Client: The site on this UBC core domain-containing protein from Oscillatoriales mixes hydrophobic helix surfaces with charged side chains and exposed backbone. How can a nanobody cover the greasy parts while satisfying the polar ones?

Target: MTNIATNRGLLFMGADLSRPRMAVESEKIKRYFSQFVFKGSKGIVTSVQGYLTTADGNSYYVKIEVPEDYPYTMPNIKLPETTIESACPHRYKDGDLCVMKPEQWSSSYSLAFMVAKAAIWVNKYDVWKRTGRWPGKQQEH

Starting nanobody: QLQLVESGGGLVQAGGSMRLSCAASRNDFIVAMGWHRQAPGKQRELVAKIGLYIARYADSVKGRFTISRDNTKNTVYLQMNSLKVEDTAVYYCAARPVTSKEPYWGQGTQVTVSS

A model of the two together, with the target as the first chain:
């Protein structure tokens, strides 16, 4: 079981409508992924990016691309510094990481949730590179 | 700052069992937790490490020690069975948040195995 399951309330957007959404998103990123930085122009956030380090100690630069109609469209996740092998599963042909189906996305998720999904993805990628098998469950006994 | 608190150490007779616990102070996204040990006059060595999917063990403890984690408590356990005098050491917990290139370390707990 990953930290996503144990951190549900912290990674989901609440029902509090009194605060700007991006202020809440920024607080979550600073709390859980403090090395990630928001990028944008004209006061509009276009990406959130930073390094994630896996269980094996490998570091991956992760870029969460924030769509213009966020939060209604799922953000994309790219690894700009990594060339992903063509045989690697769980990625789209354009290089975006496949961490969930877009139809499963809802505005109750957060940018921090997408960073957490990327963290899971890169940890699975390390295992796949070592073993040739994509792990299914997060907690193996 | 992430802090790790070990517990469960102490004195045990050879052939006995002991369980170590280590709790992380914050609910970070921790991708690996583990145990290292350092005997007097020796370098610190890996005992067991558990990531999100795979546990790994030093050859000297395979079949005798079992690592597990409870992510709801941010806690890692080391079950040590069939203990030997050679297992006597200070045992250190380690944890790696996904944001950290280097692991965080506990202060250590003494395990002493008497013959």
């Amino acid at each position: 079981m990953t930290n996503i399951a144990t951190n549900r309330g912290l990674l989901f957007m609440g029902a509090d409508l009194s605060r700007p959404r991006m202020a809440v998103e920024s607080e979550k990123i600073k709390r859980y992924f403090s090395q990630f930085v928001f990028k944008g122009s004209k006061g509009i956030v276009t990406s959130v990016q930073g390094y994630l380090t896996t269980a094996d100690g490998n570091s991956y630069y992760v870029k969460i691309e924030v769509p213009e109609d966020y939060p209604y469209t799922m953000p994309n996740i790219k690894l700009p510094e990594t060339t992903i092998e063509s045989a690697c599963p769980h990625r789209y042909k354009d290089g975006d990481l496949c961490v969930m189906k877009p139809e499963q996305w809802s505005s109750s998720y957060s940018l921090a949730f997408m960073v957490a999904k990327a963290a899971i993805w890169v940890n699975k990628y390390d295992v796949w590179k070592r073993t040739g098998r994509w792990p299914g469950k997060q907690q193996e006994h | 700052q992430l802090q790790l608190v070990e517990s469960g150490g102490g004195l045990v007779q050879a052939g006995g069992s002991m369980r170590l616990s280590c709790a992380a102070s914050r609910n970070d996204f921790i991708v690996a937790m583990g145990w290292h040990r350092q005997a007097p006059g020796k370098q610190r060595e890996l005992v067991a490490k558990i990531g999100l999917y795979i546990a790994r063990y030093a050859d000297s403890v395979k079949g005798r020690f079992t690592i597990s984690r409870d992510n709801t408590k941010n806690t890692v356990y080391l079950q040590m069975n069939s203990l030997k005098v050679e297992d006597t050491a200070v045992y250190y917990c380690a944890a790696r948040p996904v944001t950290s290139k280097e692991p965080y370390w506990g202060q250590g707990t003494q395990v002493t195995v008497s013959s």

Consultant: It must match both shape and hydrogen bonding. Everything said here about structures and binding comes from computed predictions, not measurements. Numbering is sequential along each chain, without an antibody scheme.

Client: What does the first trial, G51A with Y53F in CDR2, do?

Consultant: It is predicted to be harmful. A51, like glycine, only grazes target A55. F53 keeps tyrosine's packing against target K124 and P135 and adds I120 and N123. These contacts don't explain the loss, though position 51 may need glycine's small size or flexibility.

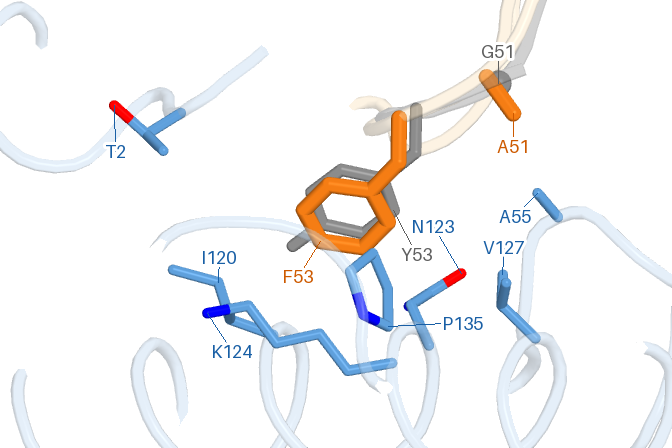
G51A and Y53F near target A55, K124 and P135, with old side chains gray, new ones orange and target residues blue. In every panel, a dashed line is a polar contact in that particular model; the text follows the consensus of the predictions, so the two can differ.

Client: What about L52N and R56Q, also in CDR2?

Consultant: The modelled interface deteriorates sharply, leaving no reliable placement for the nanobody. L52 rested against target N123, while R56 formed a salt bridge with target D56 despite sitting near the positive R130. Losing either interaction could be responsible.

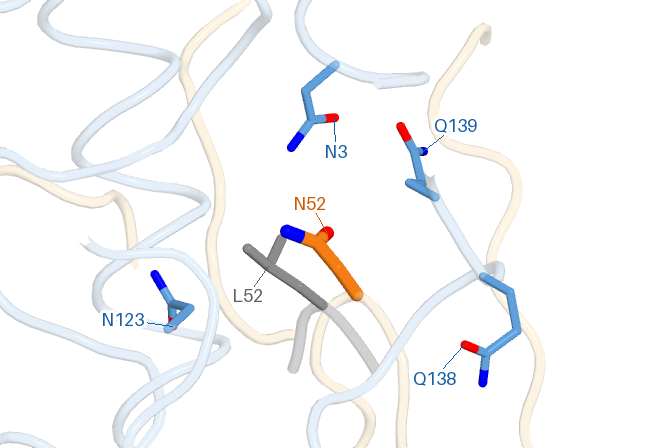
L52N with target N3 and N123.

Client: And V31Q alone, in CDR1?

Consultant: Predicted affinity decreases greatly. Glutamine keeps valine's contacts with target T54 and A55 and replaces packing on N123 with a hydrogen bond, but binder N71 loses its bond to the target M1 backbone. A compact, nonpolar side chain probably fits better here.

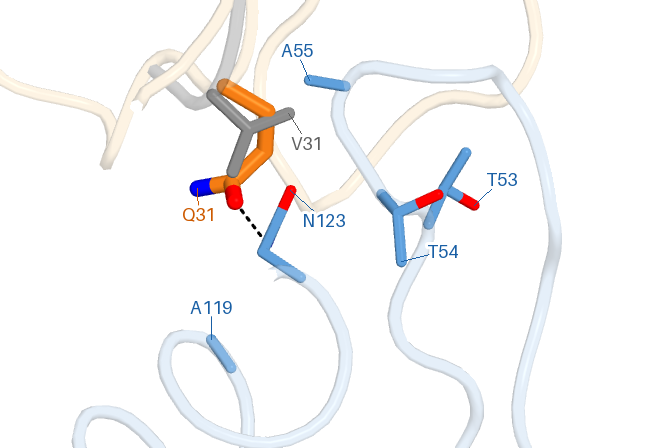
V31Q beside target T54, A55 and N123.

Client: How do N27H in CDR1 and Y53M fare?

Consultant: They are predicted to be harmful. H27 gives up a hydrogen bond to target N7 and merely brushes R31 and Y32, while M53 still meets target K124 and P135. Binder N71 again loses its hydrogen bond. Neither mutation can be blamed alone.

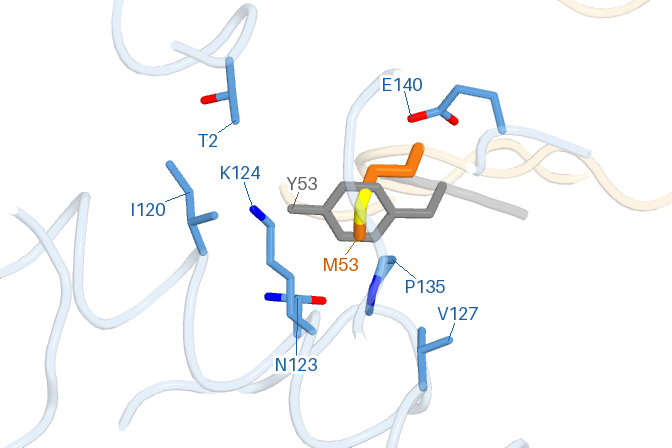
Y53M near target K124 and P135.

Client: Suppose Y53F comes with R96L in CDR3?

Consultant: The modelled interface improves, and both enter the working design. F53 adds target N123 to its K124 and P135 contacts. L96 packs against target T53, which arginine only skimmed, and binder S100 gains a backbone hydrogen bond there. Shedding a charge and a hydroxyl may make these surfaces easier to bury.

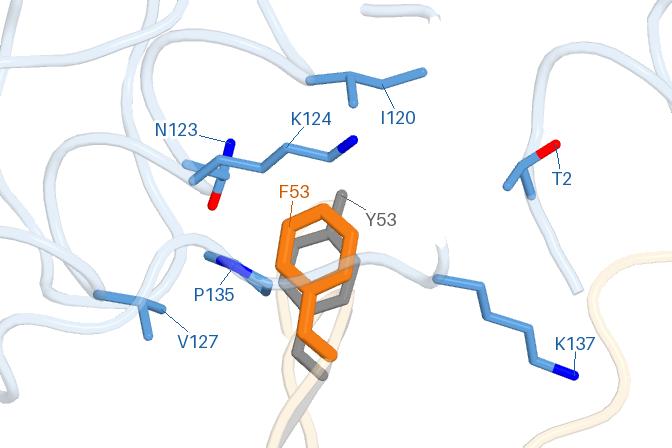
Y53F with target N123, K124 and P135.

Client: What happens with F29I in CDR1 and K49F in CDR2?

Consultant: Predicted affinity decreases steeply. F29 lay against target F33, A116 and A119; isoleucine keeps F33 but trades the alanines for I4 and Y32. F49 cannot make lysine's hydrogen bond to the target A55 backbone, and binder I54 leaves target V127. Either mutation may remove an anchor.

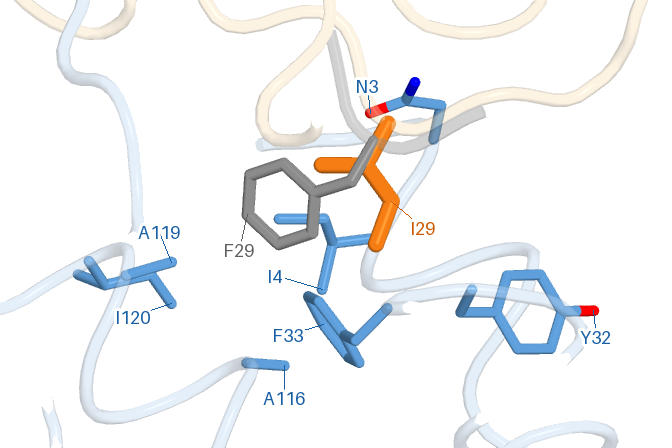
F29I among target I4, Y32, F33 and A116.

Client: And I54S in CDR2 with K101R in CDR3?

Consultant: This pair is predicted to be helpful and is carried forward. S54 has no lasting contact where isoleucine met target V127, and R101, like lysine, only brushes target T53 and S59. The contacts don't account for the gain.

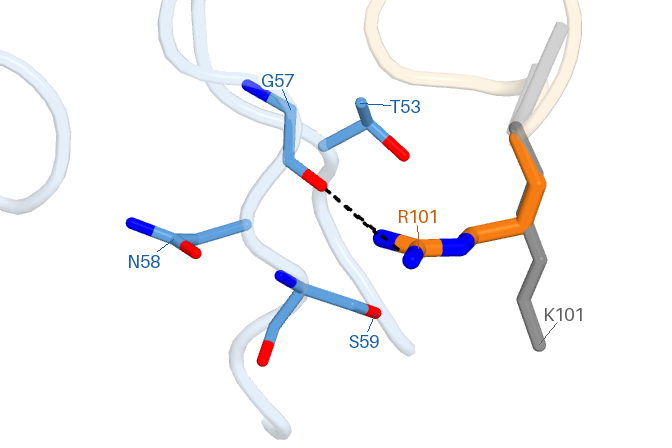
K101R near target T53, G57 and S59.

Client: What comes of G51I with P97L in CDR3?

Consultant: The modelled interface deteriorates severely. G51 and P97 lay lightly against target A55 and T53, respectively, but the variant has no dependable binding arrangement. Replacing glycine or proline can reshape a loop, and this trial cannot separate the two.

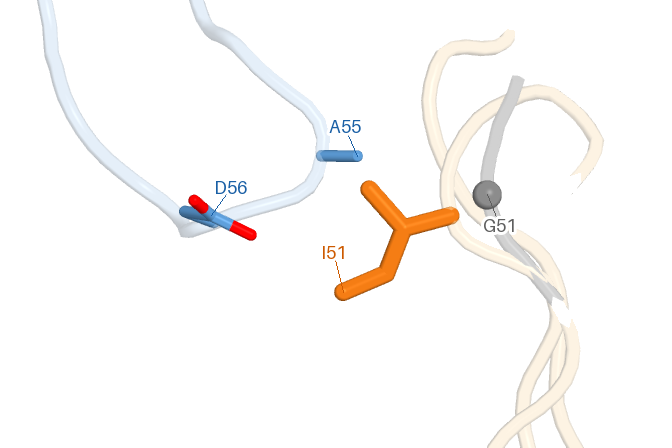
G51I laid onto the earlier design's pose, near target A55 and D56.

Client: How about F29W with R101L?

Consultant: Together they are predicted to be very harmful. Tryptophan retains target I4, F33, A116 and A119, losing A5 and gaining I120. L101 stays at the fringe of target T53 and S59. The larger ring may fit poorly, or arginine's charge may matter.

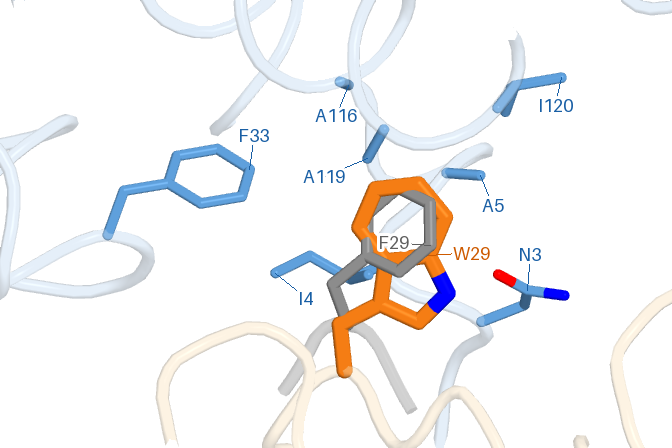
F29W among target I4, F33, A116, A119 and I120.

Client: What if F53Y restores tyrosine, alongside S100M in CDR3?

Consultant: Predicted affinity decreases. Y53 keeps phenylalanine's partners and adds target V127, M100 preserves the backbone bond to target T53, and binder N71 gains packing on target M1. The contacts offer no clear cause, and show that extra touching need not help.

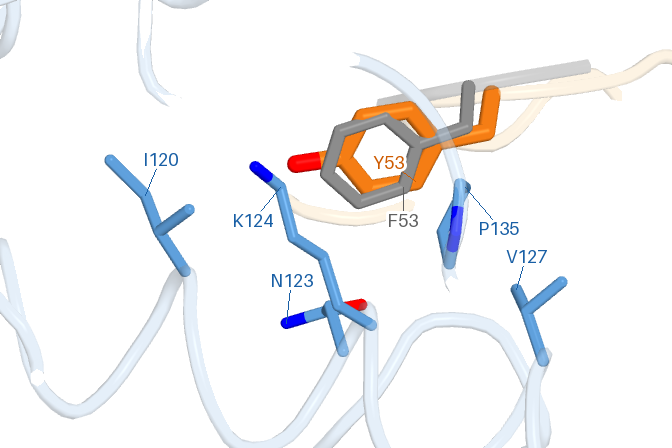
F53Y beside target N123, K124, V127 and P135.

Client: And two serines, F29S and F53S?

Consultant: The modelled interface deteriorates drastically, with no trustworthy docking. F29 covered the hydrophobic patch around target F33, and F53 lay across target N123, K124 and P135. Small, polar serines presumably cannot replace that buried surface.

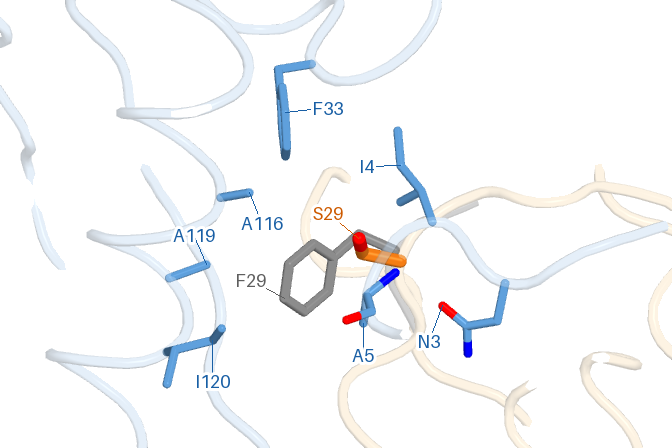
F29S laid onto the earlier design's pose, near target I4, F33 and A119.

Client: What do V31L and G51W do?

Consultant: They are predicted to be strongly harmful, and the nanobody finds no convincing position. V31 sat against target T54 and A55, with G51 just reaching A55. Added bulk may crowd that part of the target.

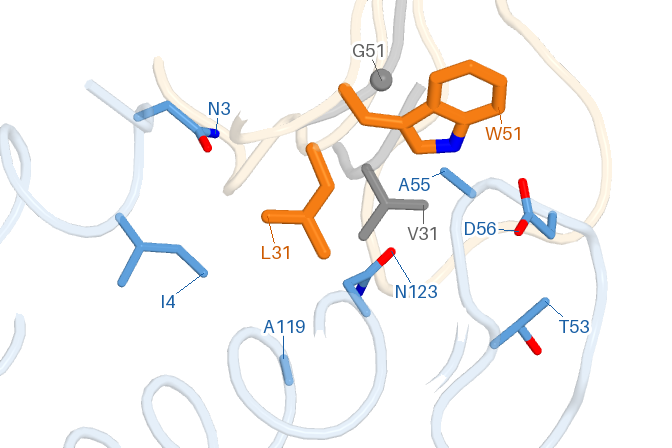
V31L and G51W near target A55, D56 and N123.

Client: How does K49M with R101L turn out?

Consultant: There is a large decrease in predicted affinity. Methionine resembles lysine in shape but lacks the amino group that bonds to the target A55 backbone, and it holds no stable contact. L101 still skims target T53 and S59. The lost bond is a plausible cause, though R101L may contribute.

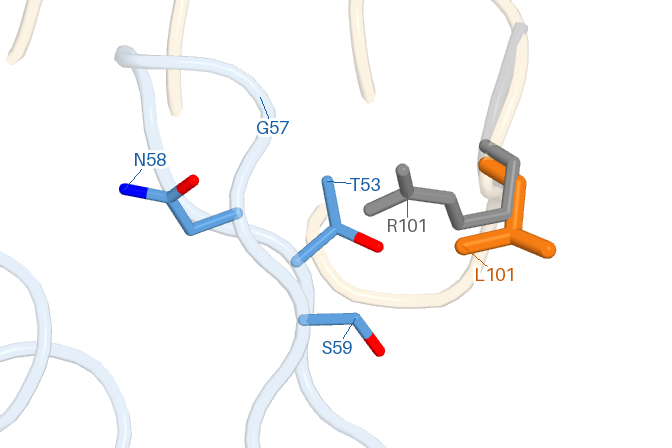
R101L near target T53 and S59.

Client: What about F29Y by itself?

Consultant: That one hydroxyl is predicted to be very harmful. Tyrosine keeps target I4, A5, F33 and A119 but loses A116. This hydrophobic pocket seems to lack either room or a partner for the polar group.

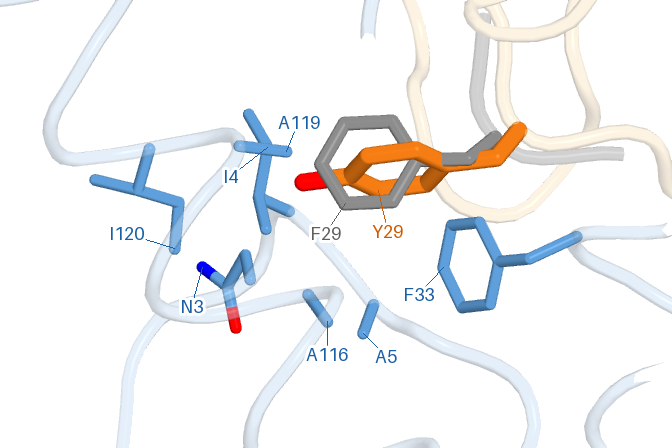
F29Y among target I4, A5, F33, A116 and A119.

Client: And K49A with L96F?

Consultant: The modelled interface deteriorates markedly. A49 loses the bond to target A55, and F96 loses leucine's packing on target T53. Neither settles against anything else, and a new contact between binder F29 and target N3 apparently cannot compensate.

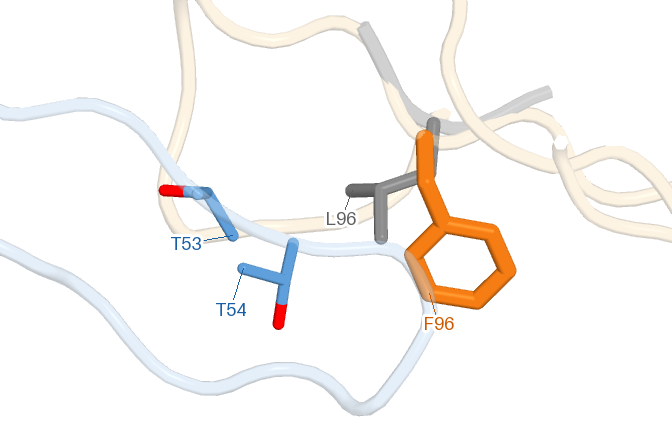
L96F near target T53 and T54.

Client: What does P97L do on its own?

Consultant: Predicted affinity increases, so it joins the working design. Leucine, like proline, hardly reaches target T53, suggesting an indirect effect. Binder N27 gains packing on target L10 and a backbone hydrogen bond to R31, and binder D28 pairs backbones with target I4, although binder S100 loses its bond to target T53. This points to G51I as the likelier problem in the earlier pairing.

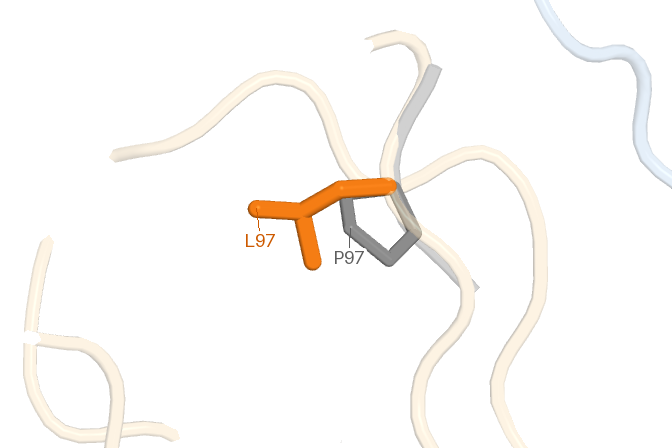
P97L, with no target residue close enough to be drawn.

Client: Which design is best overall?

Consultant: The one carrying Y53F, I54S, R96L, P97L and K101R. Its interface is confidently modelled and predicted to be much better than the starting one.

Final nanobody: QLQLVESGGGLVQAGGSMRLSCAASRNDFIVAMGWHRQAPGKQRELVAKIGLFSARYADSVKGRFTISRDNTKNTVYLQMNSLKVEDTAVYYCAALLVTSREPYWGQGTQVTVSS

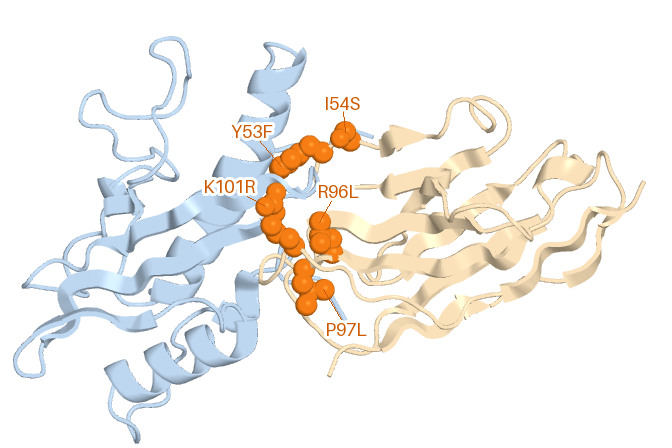
The whole final complex, with the target pale blue, the binder pale orange and side chains that differ from the start as orange spheres.

Client: So what does this target want from a binder?

Consultant: The predictions favor phenylalanine at binder position 29, in the pocket formed by target I4, A5, F33, A116, A119 and I120, and compact V31 against target T54 and A55. In CDR2 they favor K49 donating a hydrogen bond to the target A55 backbone, glycine at 51, and nonpolar L52 and F53 around target N123, though that evidence comes from paired mutations. In CDR3 they favor leucines at 96 and 97, with R101 bonding to the target G57 backbone. Binder V98, never varied, packs against target F33 and L52 and pairs backbones with T53.

They argue against resizing or adding polarity to binder F29, lengthening V31, adding bulk at G51, and removing the amino group of K49.